Fitting a nanobody to a viral recombinase domain

A tryptophan sits in a loop of this target, offering a binder a broad aromatic surface between a set of strands and a helix. The target is a viral protein containing a resolvase/invertase-type recombinase catalytic domain, and the binder is a nanobody. Every structure and change in binding here is predicted, and none is measured.

The target sequence: MATKSPTTRSLELLRSRGYTVAVVERSSSFNGVFRRHDLWNIGDLLAIRRDEIMLVQVTSAPNVSSRIKKIKESEYIGAIRESGMLVFVHGWGKKVNGRYECREVDLS

The starting nanobody, numbered sequentially along the chain: QVQLVESGGGLVQAGGSLRLSCAASGSTISNDLVGWYRQAPGKQRELVAAIVDNGVTVYADSVKGRFTLSRDNAKNTVYLQMNSLKPEDTAVYYCNVITKRSYWGQGTQVTVSS

Predicted structure:
């Protein structure tokens, strides 16, 4: 059985909390060229629930600190916060017992 | 500077349809997150729908299957097609664009009568 990606884990986690979740990390084709990039170099997932809109960067646990730095240095973070969006990093790691856990960091 | 003008609101009977427009000037919005929000009297503003630059859309549960968000980059405009309208959709609808700054339109009133 294939191992779930960190993005799939976060998607399932957020949906279990009642969020509607879309993947916003994208691949595109223009003139036969495929590209990938995160929304504003910040987000993998966009999650909404009632009056909340949340941008989530998903990564592995060892990479959480570098992703926090990337988000704090983004030229877009100020505008994202002004719009009332929440911003989170999800860092997935495997525990000693083999189960996965998510470190959730609020950067809103 | 980006300026946003919403239009297309009005009075409609339940079950009817409206199409809201958010026209941008001053800068192209084709590479930005565009959201439609609504606020009814005495309630908190809520996100209705959002579209990102690659065309991916997210909808609030209350409007899924009834509302469709689309973008016309040639006209620098985002549309919210609202079908099967209900009285609880009555609100002022606002367009929001996030670039390096957050921009809001003035709002357009949608009133759905029983």
């Amino acid at each position: 059985m294939a191992t779930k990606s960190p993005t799939t884990r976060s998607l399932e986690l957020l949906r279990s909390r009642g969020y509607t979740v879309a993947v916003v990390e994208r691949s595109s084709s223009f003139n036969g060229v495929f590209r990938r990039h995160d929304l504003w170099n910040i987000g993998d997932l966009l999650a909404i629930r009632r009056d909340e809109i949340m941008l989530v960067q998903v990564t592995s646990a060892p990479n959480v600190s570098s992703r926090i730095k990337k988000i704090k240095e983004s030229e877009y973070i100020g505008a994202i916060r002004e719009s009332g969006m929440l911003v989170f990093v999800h860092g997935w790691g495997k525990k000693v017992n083999g189960r996965y856990e998510c470190r959730e960091v609020d950067l809103s | 500077q980006v300026q946003l003008v919403e239009s297309g609101g009005g009075l409609v009977q339940a079950g009817g349809s409206l199409r809201l427009s958010c026209a941008a000037s001053g800068s192209t919005i084709s590479n930005d997150l565009v959201g439609w929000y609504r606020q009814a009297p005495g309630k908190q503003r809520e996100l209705v729908a959002a579209i990102v630059d690659n065309g991916v859309t997210v909808y609030a549960d209350s409007v899924k299957g009834r509302f469709t968000l689309s973008r016309d980059n040639a006209k620098n405009t985002v549309y919210l097609q609202m079908n099967s309208l209900k009285p609880e959709d009555t609100a002022v609808y606002y367009c929001n664009v996030i670039t390096k700054r957050s921009y809001w339109g003035q709002g357009t009133q949608v009133t759905v009568s029983s």

That tryptophan is the target's Trp40. Mutations are always in the binder, mostly in its three binding loops, CDR1 to CDR3. Each candidate is built on and compared with the reference, the best design so far.

Is binding preserved, improved or reduced by Asp53 to Val with Ile98 to Arg? Prediction: reduced. In the reference, Asp53 in CDR2 forms a salt bridge with the target's Arg26, while Ile98 in CDR3 rests against the target's Trp40, Ala79, Ile80, Ser83 and Met85. The candidate cannot be placed reliably. A charge in that largely nonpolar pocket is a plausible cause, though the two mutations cannot be separated.

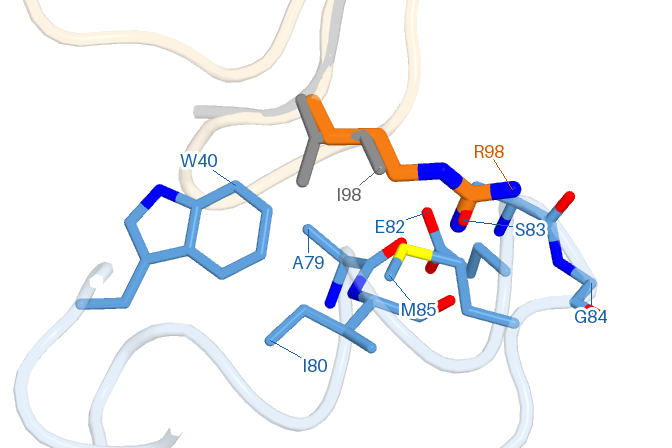
Ile98 to Arg, overlaid on the reference pose near Trp40 and Met85, with the old side chain gray, the new one orange and target residues blue. Here and below, any dashes link polar atoms that lie close in one sampled model; a bond that most other predictions lack is treated as absent in the text.

Does the binder attach better after Asp53 to Phe and Ser102 to Thr? Prediction: no, about as before. Phe53 trades the salt bridge for contact with the target's Arg26 and Trp40. In CDR3, Thr102 keeps the target's Ser83, gives up Glu82 and hydrogen bonds to the backbone of Ala79, while Ile98 loses the target's Met85. The salt bridge appears replaceable, and the reference stays.

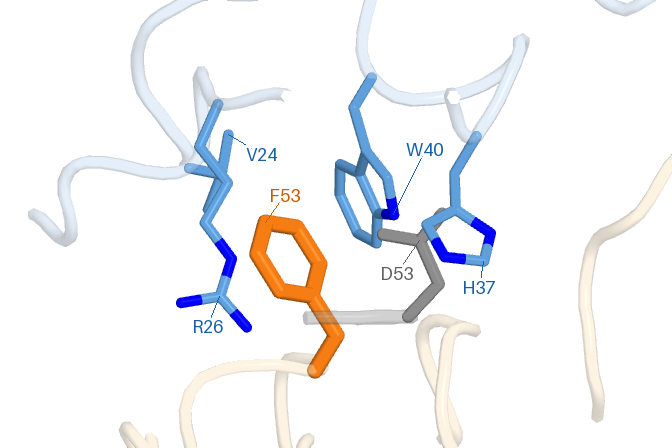
Asp53 to Phe, with the target's Arg26, His37 and Trp40.

What do Asn54 to Asp and Ile98 to Asn do to binding? Prediction: they impair it. Asn54 in CDR2 lies against the target's Arg26, so an acid there might seem attractive, but no dependable complex emerges. The polar Asn98 may be a poor substitute for isoleucine beside the target's Trp40, masking whatever Asp54 does.

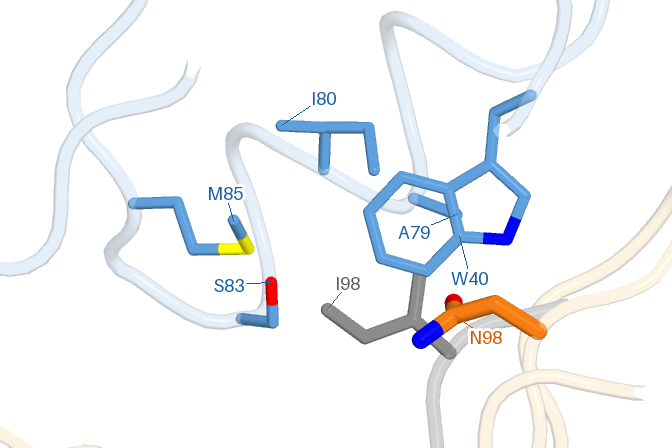
Ile98 to Asn, with the target's Trp40, Ala79 and Met85.

Does the candidate with Lys100 to Trp and Ser102 to Phe lose affinity? Prediction: yes, affinity is lost. Both CDR3 positions face the target's helix, where Lys100 lies along Tyr76 and forms a salt bridge with neighboring Glu75, and Ser102 meets Glu82 and Ser83. The new pose is uncertain. Two large rings may crowd this surface, and the charge pair is no longer possible.

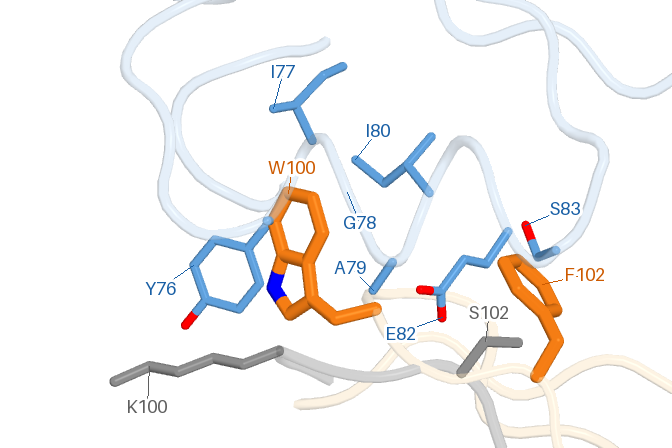
Lys100 to Trp and Ser102 to Phe, overlaid on the reference pose beside the target's Tyr76, Ala79 and Ser83.

Is the Val58 to Asn candidate a stronger binder? Prediction: no, it is weaker. Val58 in CDR2 covers the target's Ala22, Leu46 and Ile48, a nonpolar patch on the strands. This mutation alone leaves the model without a trustworthy pose, probably because those side chains offer an amide no hydrogen bonds to replace the ones it makes with water.

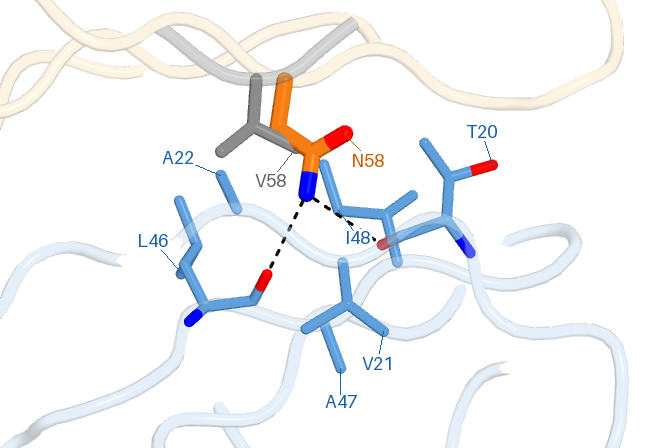
Val58 to Asn, with the target's Ala22, Leu46 and Ile48.

Does Leu33 to Phe cost anything in binding? Prediction: no, it brings a large gain. Leu33 in CDR1 touches the target's Trp40 and Leu46, whereas Phe33 touches Trp40 and Met85. The binder's Asn96 and Ser102 also gain hydrogen bonds to the target's Ser83, while Ile98 lets go of the target's Ile80 and Met85. The ring may fill the space better in this design, or the benefit may come from the surrounding adjustments. This candidate becomes the reference.

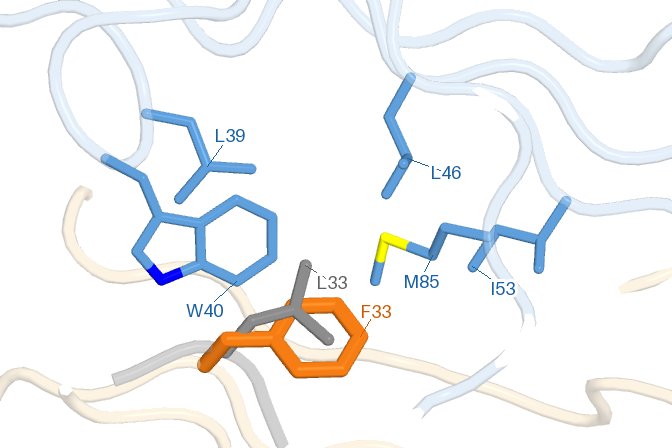
Leu33 to Phe, with the target's Trp40, Leu46 and Met85.

How does binding fare after Asp53 to Arg and Asn96 to Tyr? Prediction: greatly reduced. Asp53 now only grazes the target's Arg26 and Leu39, and Asn96 in CDR3 hydrogen bonds to the target's Ser83. With no reliable pose to inspect, repulsion between the two arginines and crowding by the tyrosine are both possible explanations.

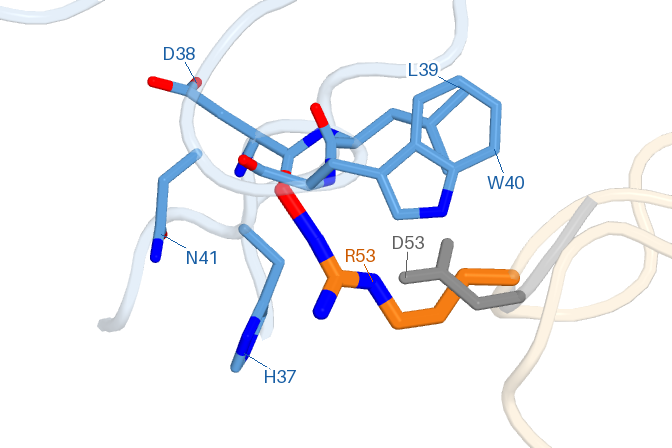
Asp53 to Arg, with the target's His37, Leu39 and Trp40.

Does the binder attach better after Val56 to Tyr? Prediction: no, it attaches less well. Val56 in CDR2 only brushes the target's Ala22 and Val23, while Tyr56 reaches its Arg26. The contacts do not explain the decline, a reminder that touching more of the target need not help.

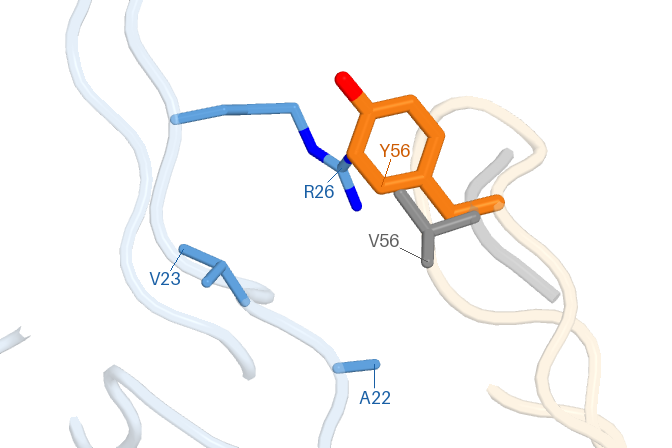
Val56 to Tyr, with the target's Ala22, Val23 and Arg26.

What do Val52 to Thr and Val58 to Ile do to binding? Prediction: they improve it. Thr52 in CDR2, shaped much like valine, keeps the same contacts with the target's Val24 and Leu39. Position 58, which in the reference meets only the target's Ala22 and Ile48, now also reaches Thr20, Val21 and Leu46. Fuller coverage of the strands is a reasonable explanation, although neither mutation is tested alone. Both enter the reference.

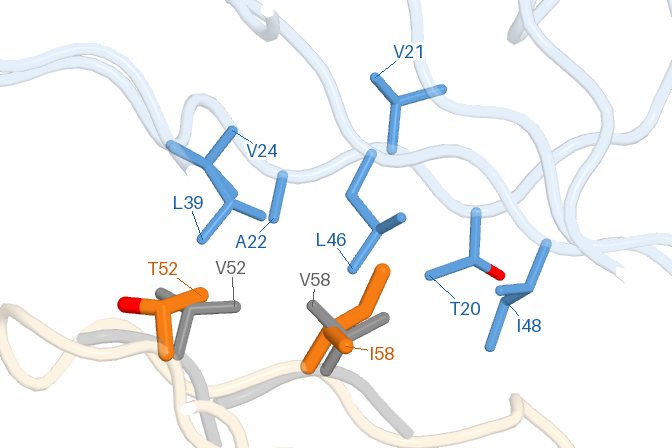
Val52 to Thr and Val58 to Ile, with the target's Ala22, Val24, Leu39, Leu46 and Ile48.

Does the candidate with Ile58 to Asn and Ile98 to Gln lose affinity? Prediction: yes, a great deal. Ile58 spans the strand patch and Ile98 sits against the target's Trp40 and Ser83. With amides at both positions, no convincing complex forms in the model, consistent with a need for hydrocarbon at one or both.

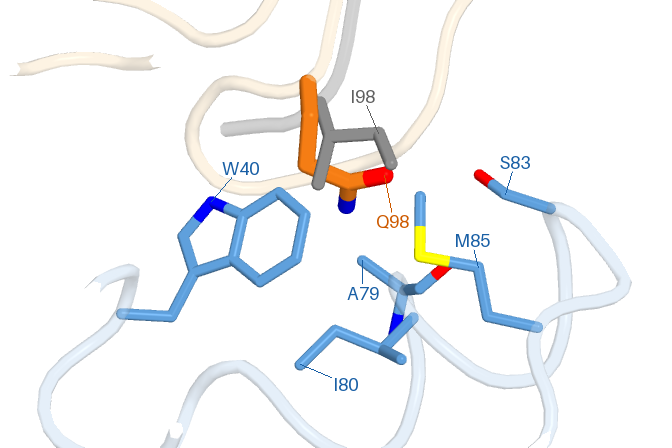
Ile98 to Gln, overlaid on the reference pose near the target's Trp40, Ser83 and Met85.

Do Val56 to Leu and Ile98 to Leu make a stronger binder? Prediction: no, a weaker one. Leu56 stays at the fringe of the interface, like the valine. Leu98 keeps the target's Trp40 but exchanges Ser83 for Ala79 and Ile80, and the binder's Thr52 loses the target's Val24. Both mutations preserve nonpolar character, so shape may matter at either position.

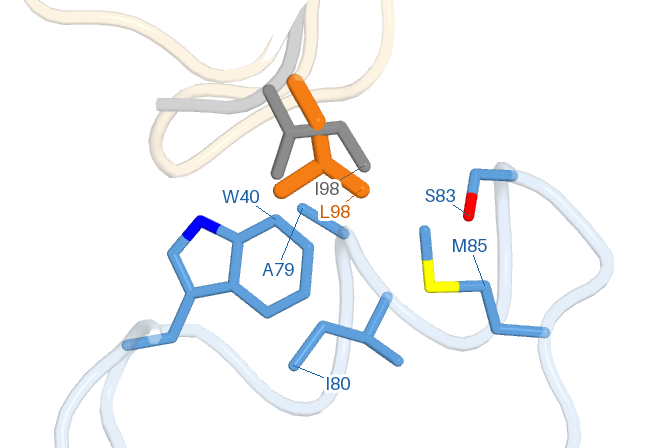
Ile98 to Leu, with the target's Trp40, Ala79 and Ile80.

Do Asp32 to Asn and Ser102 to Val cost anything in binding? Prediction: no, binding gains. Position 32 in CDR1 has no steady target contact in either form. Ser102 touches the target's Ala79 and hydrogen bonds to Ser83, whereas Val102 nestles against Ala79, Glu82 and Ser83. That hydrogen bond goes, as does the one from the binder's Asn96. A snug fit on the helix may outweigh them, though removing the charge at 32 could also contribute. Both mutations enter the reference.

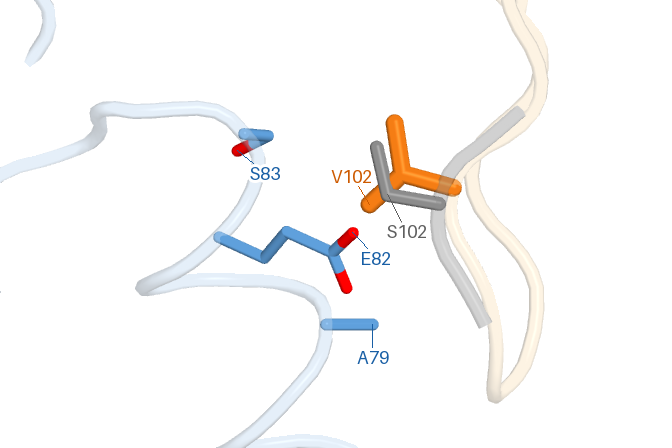
Ser102 to Val, with the target's Ala79, Glu82 and Ser83.

Is binding preserved, improved or reduced by reverting Phe33 to Leu? Prediction: preserved. Phe33 by now touches the target's Leu39, Trp40, Leu46 and Met85, and leucine keeps only Trp40 and Leu46. The binder's Gln44 loses the target's Asp51, but its Asn31 gains contact and hydrogen bonds with Trp40, which may compensate. The ring's earlier advantage seems to depend on its surroundings. The reference keeps Phe33.

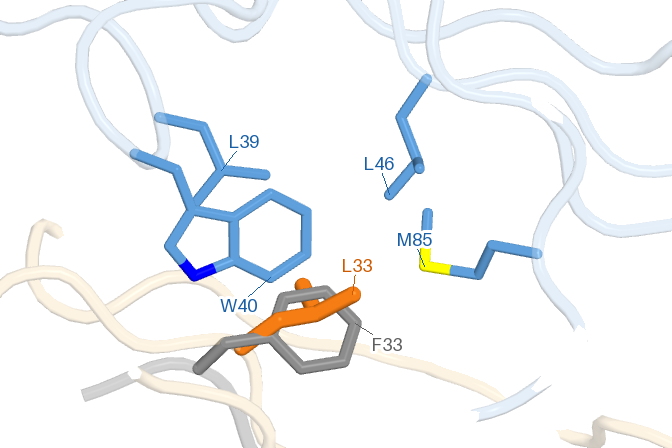
Phe33 to Leu, with the target's Leu39, Trp40, Leu46 and Met85.

Does the binder attach better after Tyr59 to His? Prediction: no, about as before. Either ring at this CDR2 position only skims the target's Thr20 and Ile48, so there is probably little to gain or lose. Tyr59 stays.

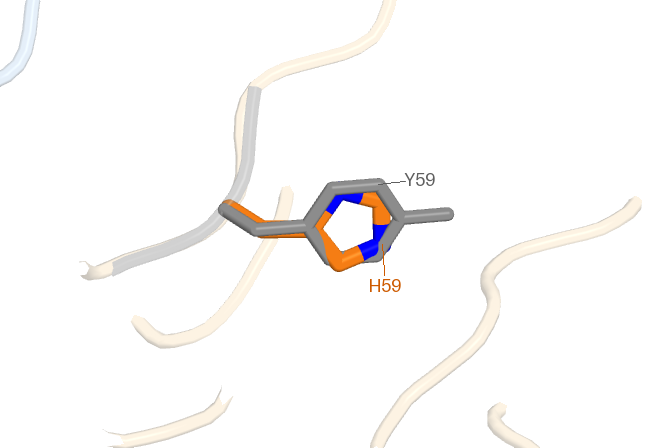
Tyr59 to His, with no target residue close enough to be drawn.

What does Ile98 to Gly do to binding? Prediction: it impairs it severely. The side chain that met the target's Trp40 and Ser83 is gone, and the model no longer places the binder with confidence. Here position 98 is isolated, and an empty pocket, perhaps with a floppier CDR3, is the likely cause.

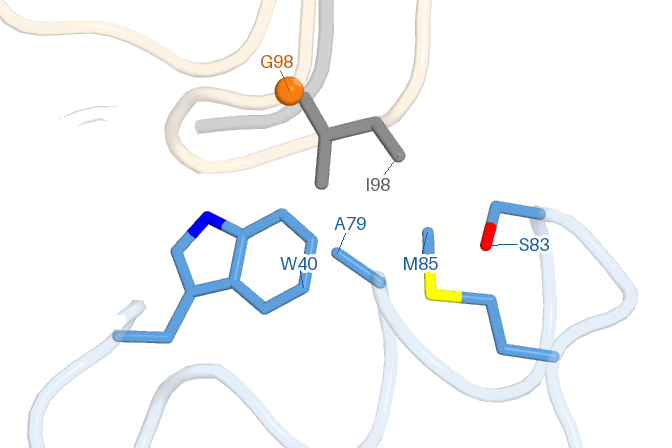
Ile98 to Gly, overlaid on the reference pose near the target's Trp40, Ala79 and Ser83.

Does the candidate with Phe33 to Val and Lys100 to Arg lose affinity? Prediction: yes, by a wide margin. Val33 keeps the target's Leu39 and Trp40 but loses Leu46 and Met85. Arg100 keeps the salt bridge to the target's Glu75 but loses Tyr76. Valine may be too short where leucine suffices, or arginine may fit the helix poorly. The reference stays.

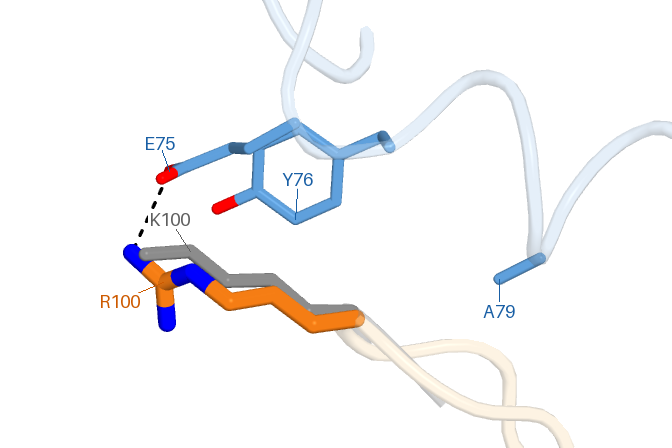
Lys100 to Arg, with the target's Glu75, Tyr76 and Ala79.

The best design therefore carries Asp32 to Asn, Leu33 to Phe, Val52 to Thr, Val58 to Ile and Ser102 to Val. It is predicted to bind far better than the start, with a confidently modelled interface.

Its sequence: QVQLVESGGGLVQAGGSLRLSCAASGSTISNNFVGWYRQAPGKQRELVAAITDNGVTIYADSVKGRFTLSRDNAKNTVYLQMNSLKPEDTAVYYCNVITKRVYWGQGTQVTVSS

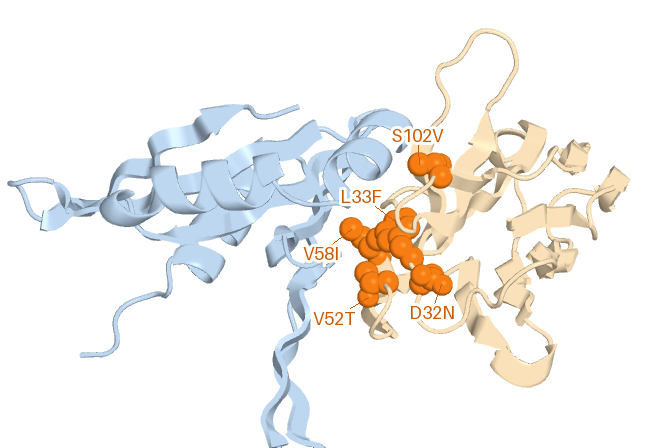
The final complex, with the target pale blue, the binder pale orange and the side chains that differ from the start as orange spheres.

The predictions favor a binder that surrounds the target's Trp40 with sizeable nonpolar side chains: Ile at 98 and Phe at 33, where Leu also serves in the improved design. On the strands, they favor Ile58 over the target's Ala22, Leu46 and Ile48, together with Thr52. Along the helix, they favor a compact Val102, introduced with Asn32, and keeping Lys100 beside the target's Glu75 and Tyr76. Framework contacts persist too, with Leu47 against the target's Ile48 and Ile53, and Asp61 hydrogen bonded to its Thr20.

The clearest things to avoid are Asn at 58, Gly at 98 and Tyr at 56. Paired mutations also caution against polar or charged residues at 98, large rings at 100 and 102, Arg53 with Tyr96, and Val33 with Arg100. Overall, the predictions favor well-fitted nonpolar contact over preserving every hydrogen bond.